Client: A histidine on a loop marks the site of interest on BgtE-20090, a protein from Blumeria graminis.

The target sequence is: MKFNKVSSAIFAASIFGIIVAEQRYECDDVTFSMDYILRTANAVKTYPFHSVNHYPRKYVRASQGRGRENYIEFPLLPSEDIWRGEAFDHYLLMSPQFDTFNVYSYLKNHYECDIKYD

The starting design, a 77-residue minibinder, is: SADLDNLSPNEAEAVDKALMHLNDVMMGAKYRKKSVRSIKKSIKEGDFSPEVRAYLRKLLRRVKTAKVSAGGSSASQ

Structure prediction before any mutation:
């Protein structure tokens, strides 16, 4: 799982090309493409916990997020570059299997961003 | 040495708050002094393992020295 652009979700999206290209996460006026989410998840698969400026890390609010005790948190950037330790307002929450993704706004009001299609 | 994957709830909360303080200072140094005070208090008063206490001290050093790197137009201070 080192340099690998391929995961089950990426393969499925690449075959159809439509769902991944159309799906996005919207946090008010900031948008994150599904391509960016998947690139981030693939990078996180290669990171030891806490190895990139204290991330990735286990989700500490799991007591509020029913059954997300082992989910993994990693920051996102509006530029869609892979986060490398910068200040951030948004983060990605990933299942341990890297097949379920939620995006949150962290530093304004803590809320889950919407999943949109177009 | 410290494995941060198995924190108690109180340890997890303290680590989360310290990381939020680090992020706040990196967004803008408006609360550096309060962030330093808050983390120092947590270290002093918390019932944490030695490993977690050492990790919080590492975060405290980062908060004291962190440069402003807010995602605005660029890292500015």
């Amino acid at each position: 799982m080192k340099f690998n652009k391929v995961s089950s979700a990426i393969f499925a999206a690449s075959i159809f090309g439509i769902i991944v290209a159309e799906q996005r996460y919207e946090c008010d006026d900031v948008t994150f493409s599904m391509d960016y989410i998947l690139r981030t998840a693939n990078a996180v698969k290669t990171y030891p916990f806490h190895s990139v400026n204290h991330y990735p890390r286990k989700y500490v609010r799991a007591s509020q997020g029913r059954g997300r005790e082992n989910y993994i948190e990693f920051p996102l950037l509006p530029s869609e570059d892979i986060w490398r330790g910068e200040a951030f307002d948004h983060y990605l929450l990933m299942s341990p299997q890297f097949d379920t993704f939620n995006v949150y706004s962290y530093l304004k009001n803590h809320y889950e961003c919407d999943i949109k299609y177009d | 040495s410290a494995d941060l994957d198995n924190l108690s709830p109180n340890e997890a909360e303290a680590v989360d708050k310290a990381l939020m303080h680090l992020n706040d200072v990196m967004m803008g140094a408006k609360y550096r002094k309060k962030s330093v005070r808050s983390i120092k208090k947590s270290i002093k008063e918390g019932d944490f393992s030695p490993e977690v206490r050492a990790y919080l001290r590492k975060l405290l050093r980062r908060v004291k020295t962190a440069k402003v790197s807010a995602g605005g137009s660029s890292a500015s201070q």

Consultant: That histidine is target H54. All structures and binding effects here are inferred by computation rather than observed. The starting design has no reliably predicted position on the target. Each new design is compared with the baseline, meaning the best design so far, and every mutation is in the binder.

Client: How would you tag the design with M26T, R62E and S69T: better, worse or tie?

Consultant: Far better in predicted binding, so it becomes the baseline. The binder now takes a definite pose. Its E62, on helix 3, hydrogen-bonds to target H54, and T26, on helix 1, rests against target A87. Loop residue T69 makes no lasting contact. Glutamate plausibly suits a histidine partner better than arginine does, but the gain belongs to the mutations as a group.

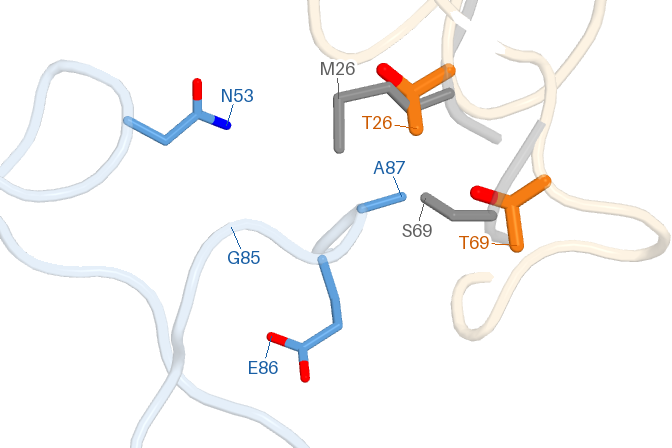
M26T and S69T are shown near target N53, G85, E86 and A87, with old side chains gray, new ones orange and target residues blue. Only one of the repeated predictions is pictured each time, with dashes for its possible hydrogen bonds; the text counts only contacts that most of the models share.

Client: Is D5Q expected to enhance or reduce affinity?

Consultant: It is expected to reduce it sharply, so D5 stays. This binder loop aspartate lies against target F49 and K58, whereas glutamine holds neither. The pose shifts, and binder M20 meets target F88. A short, negative side chain probably suits the positive K58 nearby.

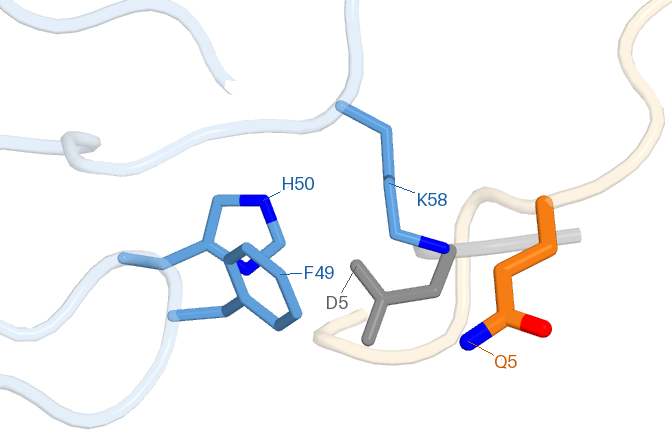
D5Q is shown with target F49, H50 and K58.

Client: Would A2L disrupt binding?

Consultant: Yes, predicted binding is weaker, and A2 is kept. Neither alanine nor leucine at this loop position touches the target steadily, so the contacts do not explain the loss.

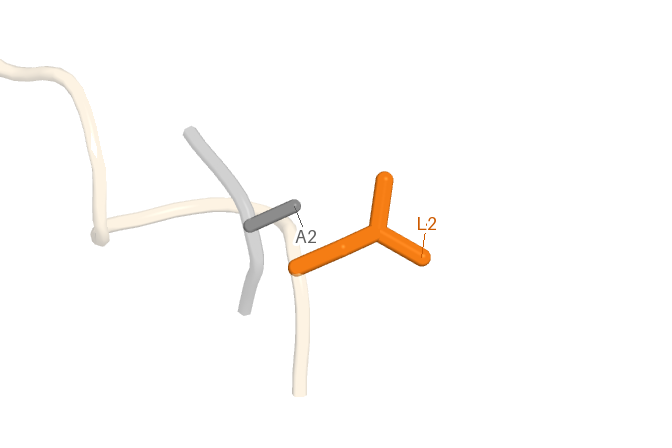
A2L is shown with no target residue close enough to draw.

Client: Is the design with D5F, N6Q and Y55H worse at binding than the baseline?

Consultant: Yes, it is predicted to be far worse, and it is dropped. It cannot be placed on the target with confidence. In the baseline, binder D5 sits against target F49 and K58, while its neighbour N6 has no steady partner. Binder Y55, on helix 3, both packs against and hydrogen-bonds to target H54. Disturbing two contact points together may be the cause.

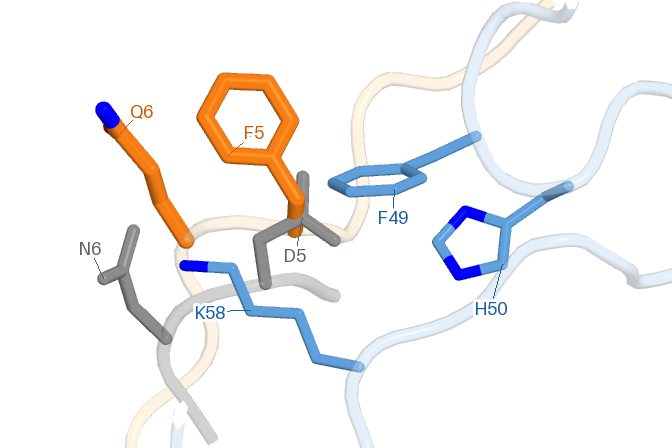
D5F and N6Q are shown with target F49, H50 and K58.

Client: Compared with the baseline, does M20F improve binding?

Consultant: No, modelled binding declines, so the baseline stands. Methionine and phenylalanine at this helix 1 position both lean on target Y106. The partner is unchanged, so it is only an inference that a rigid ring fits less well than a flexible chain.

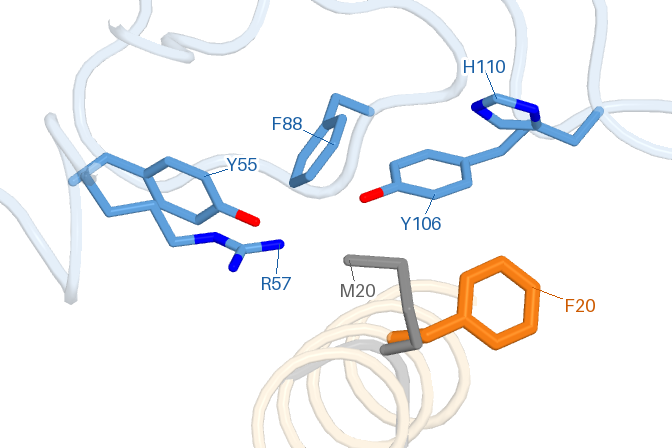
M20F is shown with target Y55, R57, F88, Y106 and H110.

Client: How would D24F change engagement with the target?

Consultant: It is predicted to weaken engagement and is not kept. Neither residue at this helix 1 position has a steady target contact. The pose moves and binder D5 gains a hydrogen bond to target H50, which leaves the decline unexplained.

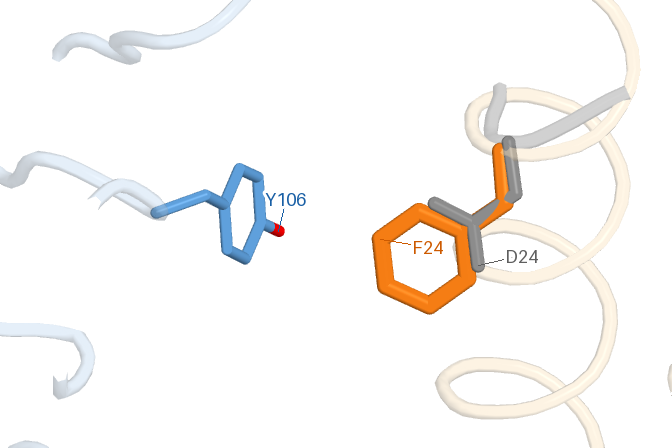
D24F is shown with target Y106.

Client: Better, worse or tie for M20Y, D24R, Y55F and G72S together?

Consultant: Worse, by prediction, so none carries forward. Binder Y20 still meets target Y106, R24 gains a salt bridge to target D89, and loop position 72 remains uninvolved. Binder F55, lacking tyrosine's hydroxyl, loses the hydrogen bond to target H54 and only grazes that residue and R57.

The pose also shifts. Binder D16 gains packing and a hydrogen bond with target Y106, but binder L4, D5 and T26 lose their packing against target H50, F49 and A87, respectively. The losses seem to outweigh the new contacts.

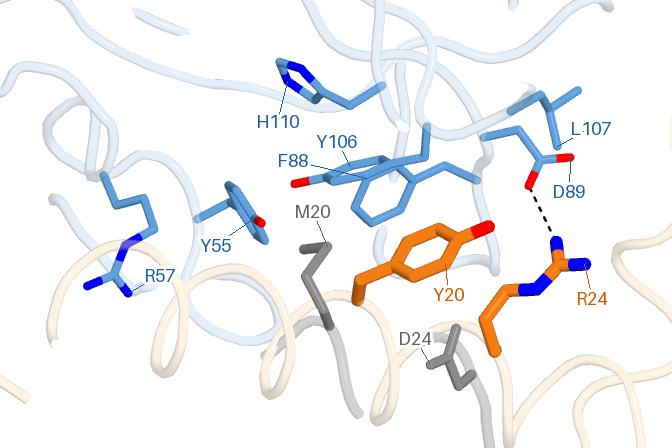
M20Y and D24R are shown with target residues including F88, D89 and Y106.

Client: Should D16N, L19Y, N23D and M27L together enhance or reduce affinity?

Consultant: They are expected to reduce it greatly, and the baseline holds. No dependable pose remains. All four lie on helix 1, where baseline D16 forms salt bridges with target R57 and R61, and L19 fits against target H54 and R57. Binder N23 hydrogen-bonds to the backbone of target F88, and M27 covers target A87. Lost charge at 16, added bulk at 19 or a missing hydrogen-bond donor at 23 could each hurt, but this design cannot separate them.

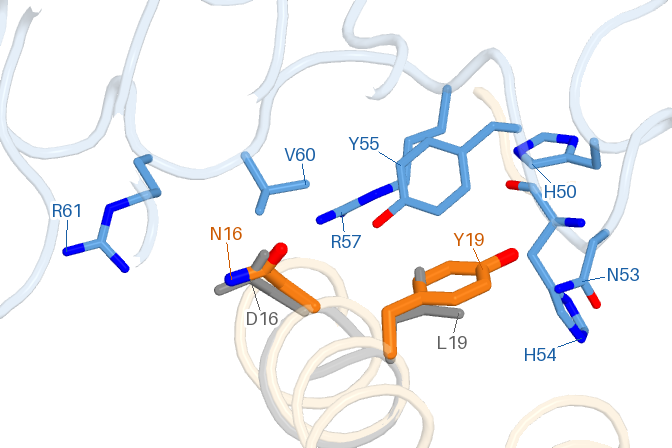
D16N and L19Y are laid onto the earlier design's pose, near target residues including H54, R57, V60 and R61.

Client: Would M27K disrupt binding?

Consultant: No, it greatly enhances predicted binding and joins the baseline. Like methionine, lysine lays a long chain against target A87, but its positive tip also forms a salt bridge with target D89. Adding a charge pair while preserving the packing is the likely benefit. Elsewhere, binder D5 gains a hydrogen bond to target H50.

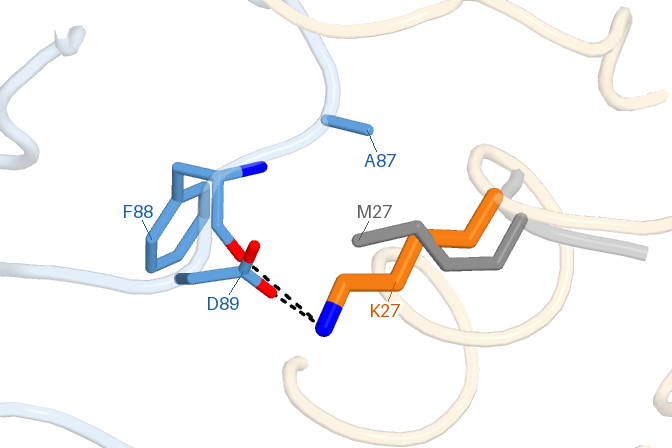
M27K is shown with target A87, F88 and D89.

Client: Does the D5P design bind worse than this baseline?

Consultant: Yes, it is computed to be worse, so aspartate remains. Binder D5 packs against target F49 and K58, hydrogen-bonds to target H50 and has a backbone hydrogen bond with K58. Proline keeps none of this, perhaps because it lacks both the charge and a backbone NH. Binder L4 also leaves target H50, although D16 gains packing against target R61.

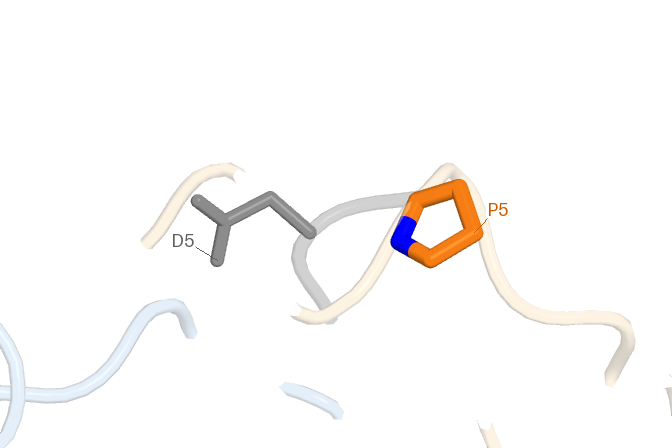
D5P is shown with the old binder laid onto the new pose and no target residue near enough to draw.

Client: Does combining M20L, T26K, K58Q and T69S improve on the baseline?

Consultant: Yes, predicted binding improves, and all four carry forward. Binder K26 keeps the contact with target A87 and adds a hydrogen bond to the backbone of target G85, plausibly through its longer reach. L20 takes over methionine's contact with target Y106. Before and after, binder position 58 on helix 3 only brushes target H54, as position 69 does target A87. The new hydrogen bond is a tempting explanation, but no design isolates it.

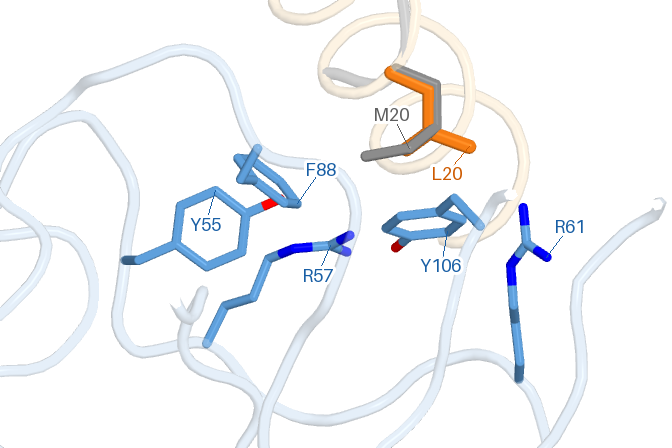
M20L is shown with target Y55, R57, R61, F88 and Y106.

Client: How would S1Q, L20W, L22T and E62N change engagement?

Consultant: They weaken modelled engagement and are set aside. Binder W20 spreads beyond target Y106 to F88, Y91 and H110, and binder D24 gains a hydrogen bond to Y106. However, the shorter, neutral N62 gives up glutamate's hydrogen bond and packing with target H54, and T22 on helix 1 loses leucine's faint touch there. Position 1 still skims target H50. Wider contact at 20 apparently fails to offset a looser hold on H54, or the large ring may itself be a burden.

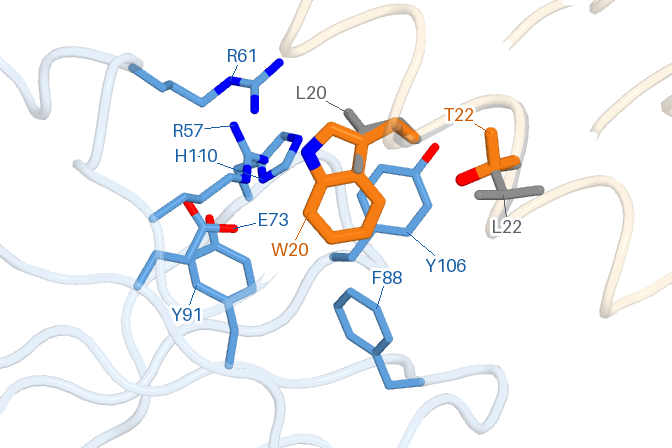
L20W and L22T are shown with target residues including F88, Y91, Y106 and H110.

Client: Which tag fits S1Y, K27V and Y55Q: better, worse or tie?

Consultant: Worse, by a large predicted margin, so the baseline is unchanged. Binder V27 cannot form the salt bridge to target D89 and hardly reaches A87. Q55 loses tyrosine's hydrogen bond and most of its contact with target H54, while Y1, like serine, only grazes target H50. Binder S74 gains a backbone hydrogen bond with target D89, and D5 loses its own with target K58. The changes at 27 and 55 are the likeliest causes.

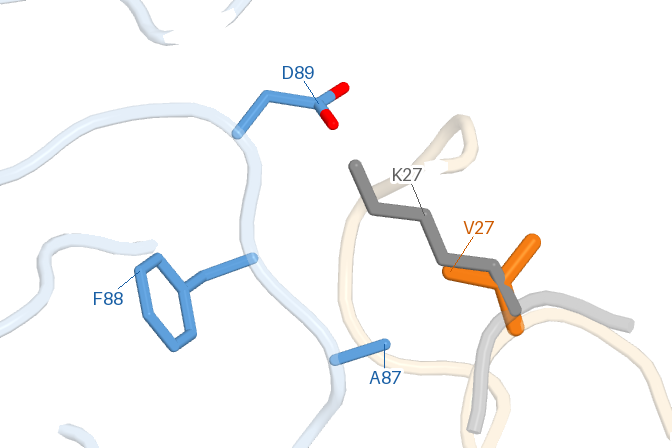
K27V is shown with target A87, F88 and D89.

Client: Are S8P, S35A and S69T expected to enhance or reduce affinity?

Consultant: Neither: expected affinity is about the same, and they are not adopted. Binder positions 8, in a loop, and 35, on helix 2, have no steady target contact either way. T69 packs against target E86 and hydrogen-bonds to the backbone of A87, which serine only brushes, yet the design shows no net benefit.

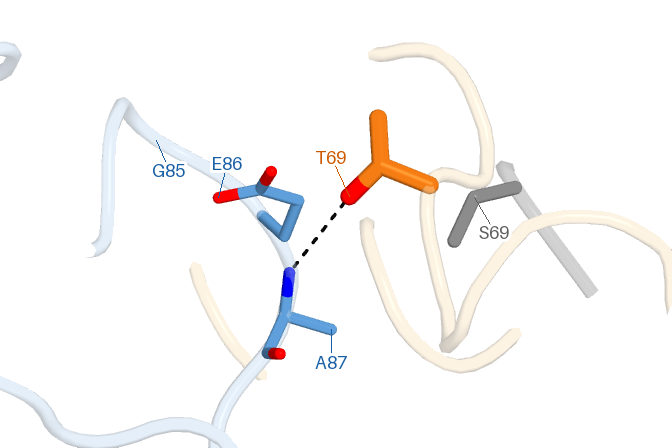
S69T is shown with target G85, E86 and A87.

Client: Would K27H disrupt binding?

Consultant: No, predicted binding looks undisturbed, though the baseline keeps lysine. Histidine replaces the salt bridge to target D89 with a hydrogen bond and rests against target A87. This suggests that either kind of polar link to D89 can serve.

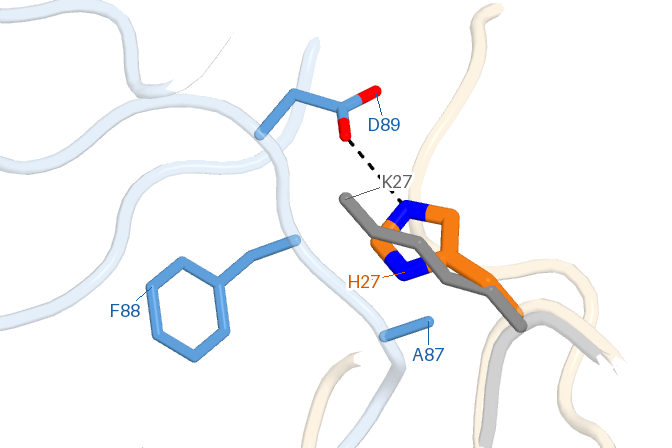
K27H is shown with target A87, F88 and D89.

Client: Is the design with D16Q, N23M and E62L worse than the baseline?

Consultant: Yes, far worse in predicted binding, and it is dropped. No trustworthy pose emerges. Binder Q16 lacks the charge that pairs with target R57 and R61. The side chains of M23 and L62 cannot reproduce the hydrogen bonds to the target's F88 backbone and H54. Any of these losses could contribute.

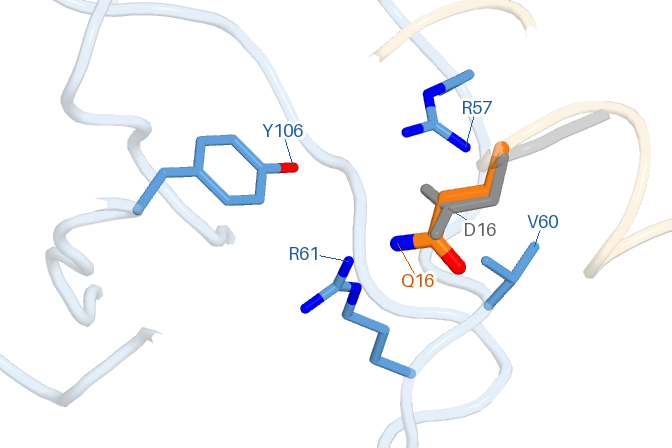
D16Q is laid onto the earlier design's pose, near target R57, V60, R61 and Y106.

Client: Which design ranks best overall?

Consultant: The one that differs from the start by M20L, M26K, M27K and R62E, with position 69 back at serine. It has a confidently modelled interface and is predicted to bind far better than the start.

Its sequence is: SADLDNLSPNEAEAVDKALLHLNDVKKGAKYRKKSVRSIKKSIKEGDFSPEVRAYLRQLLREVKTAKVSAGGSSASQ

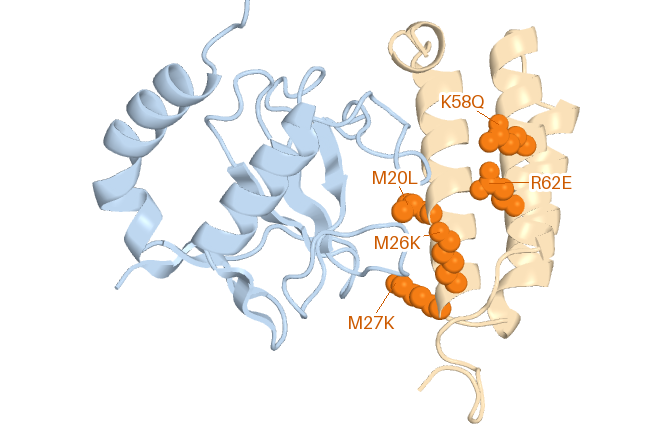
The whole final complex shows the target in pale blue and the binder in pale orange, with side chains that differ from the start as orange spheres.

Client: What does this target want from a binder?

Consultant: The predictions favor aspartate at binder position 5, beside target F49, H50 and K58, and lysine or histidine at 27 to reach target D89. Single mutations support both choices.

Other preferences rest on grouped mutations and modelled contacts. Target H54 is best served by hydrogen bonds from binder Y55 and E62, with L19 and L59 packed around it. Along helix 1, the predictions favor acidic D16 for target R57 and R61, aliphatic L20 for target Y106, the N23 amide for the backbone of target F88, and the long K26 for target G85 and A87. Binder L4 and A12 add nonpolar contact with target H50 and V60.

They argue against replacing D5, putting aromatic rings at 20, or stripping the polar partners from target H54, R57, R61 and D89. Extra contacts elsewhere do not make up for those losses in these designs.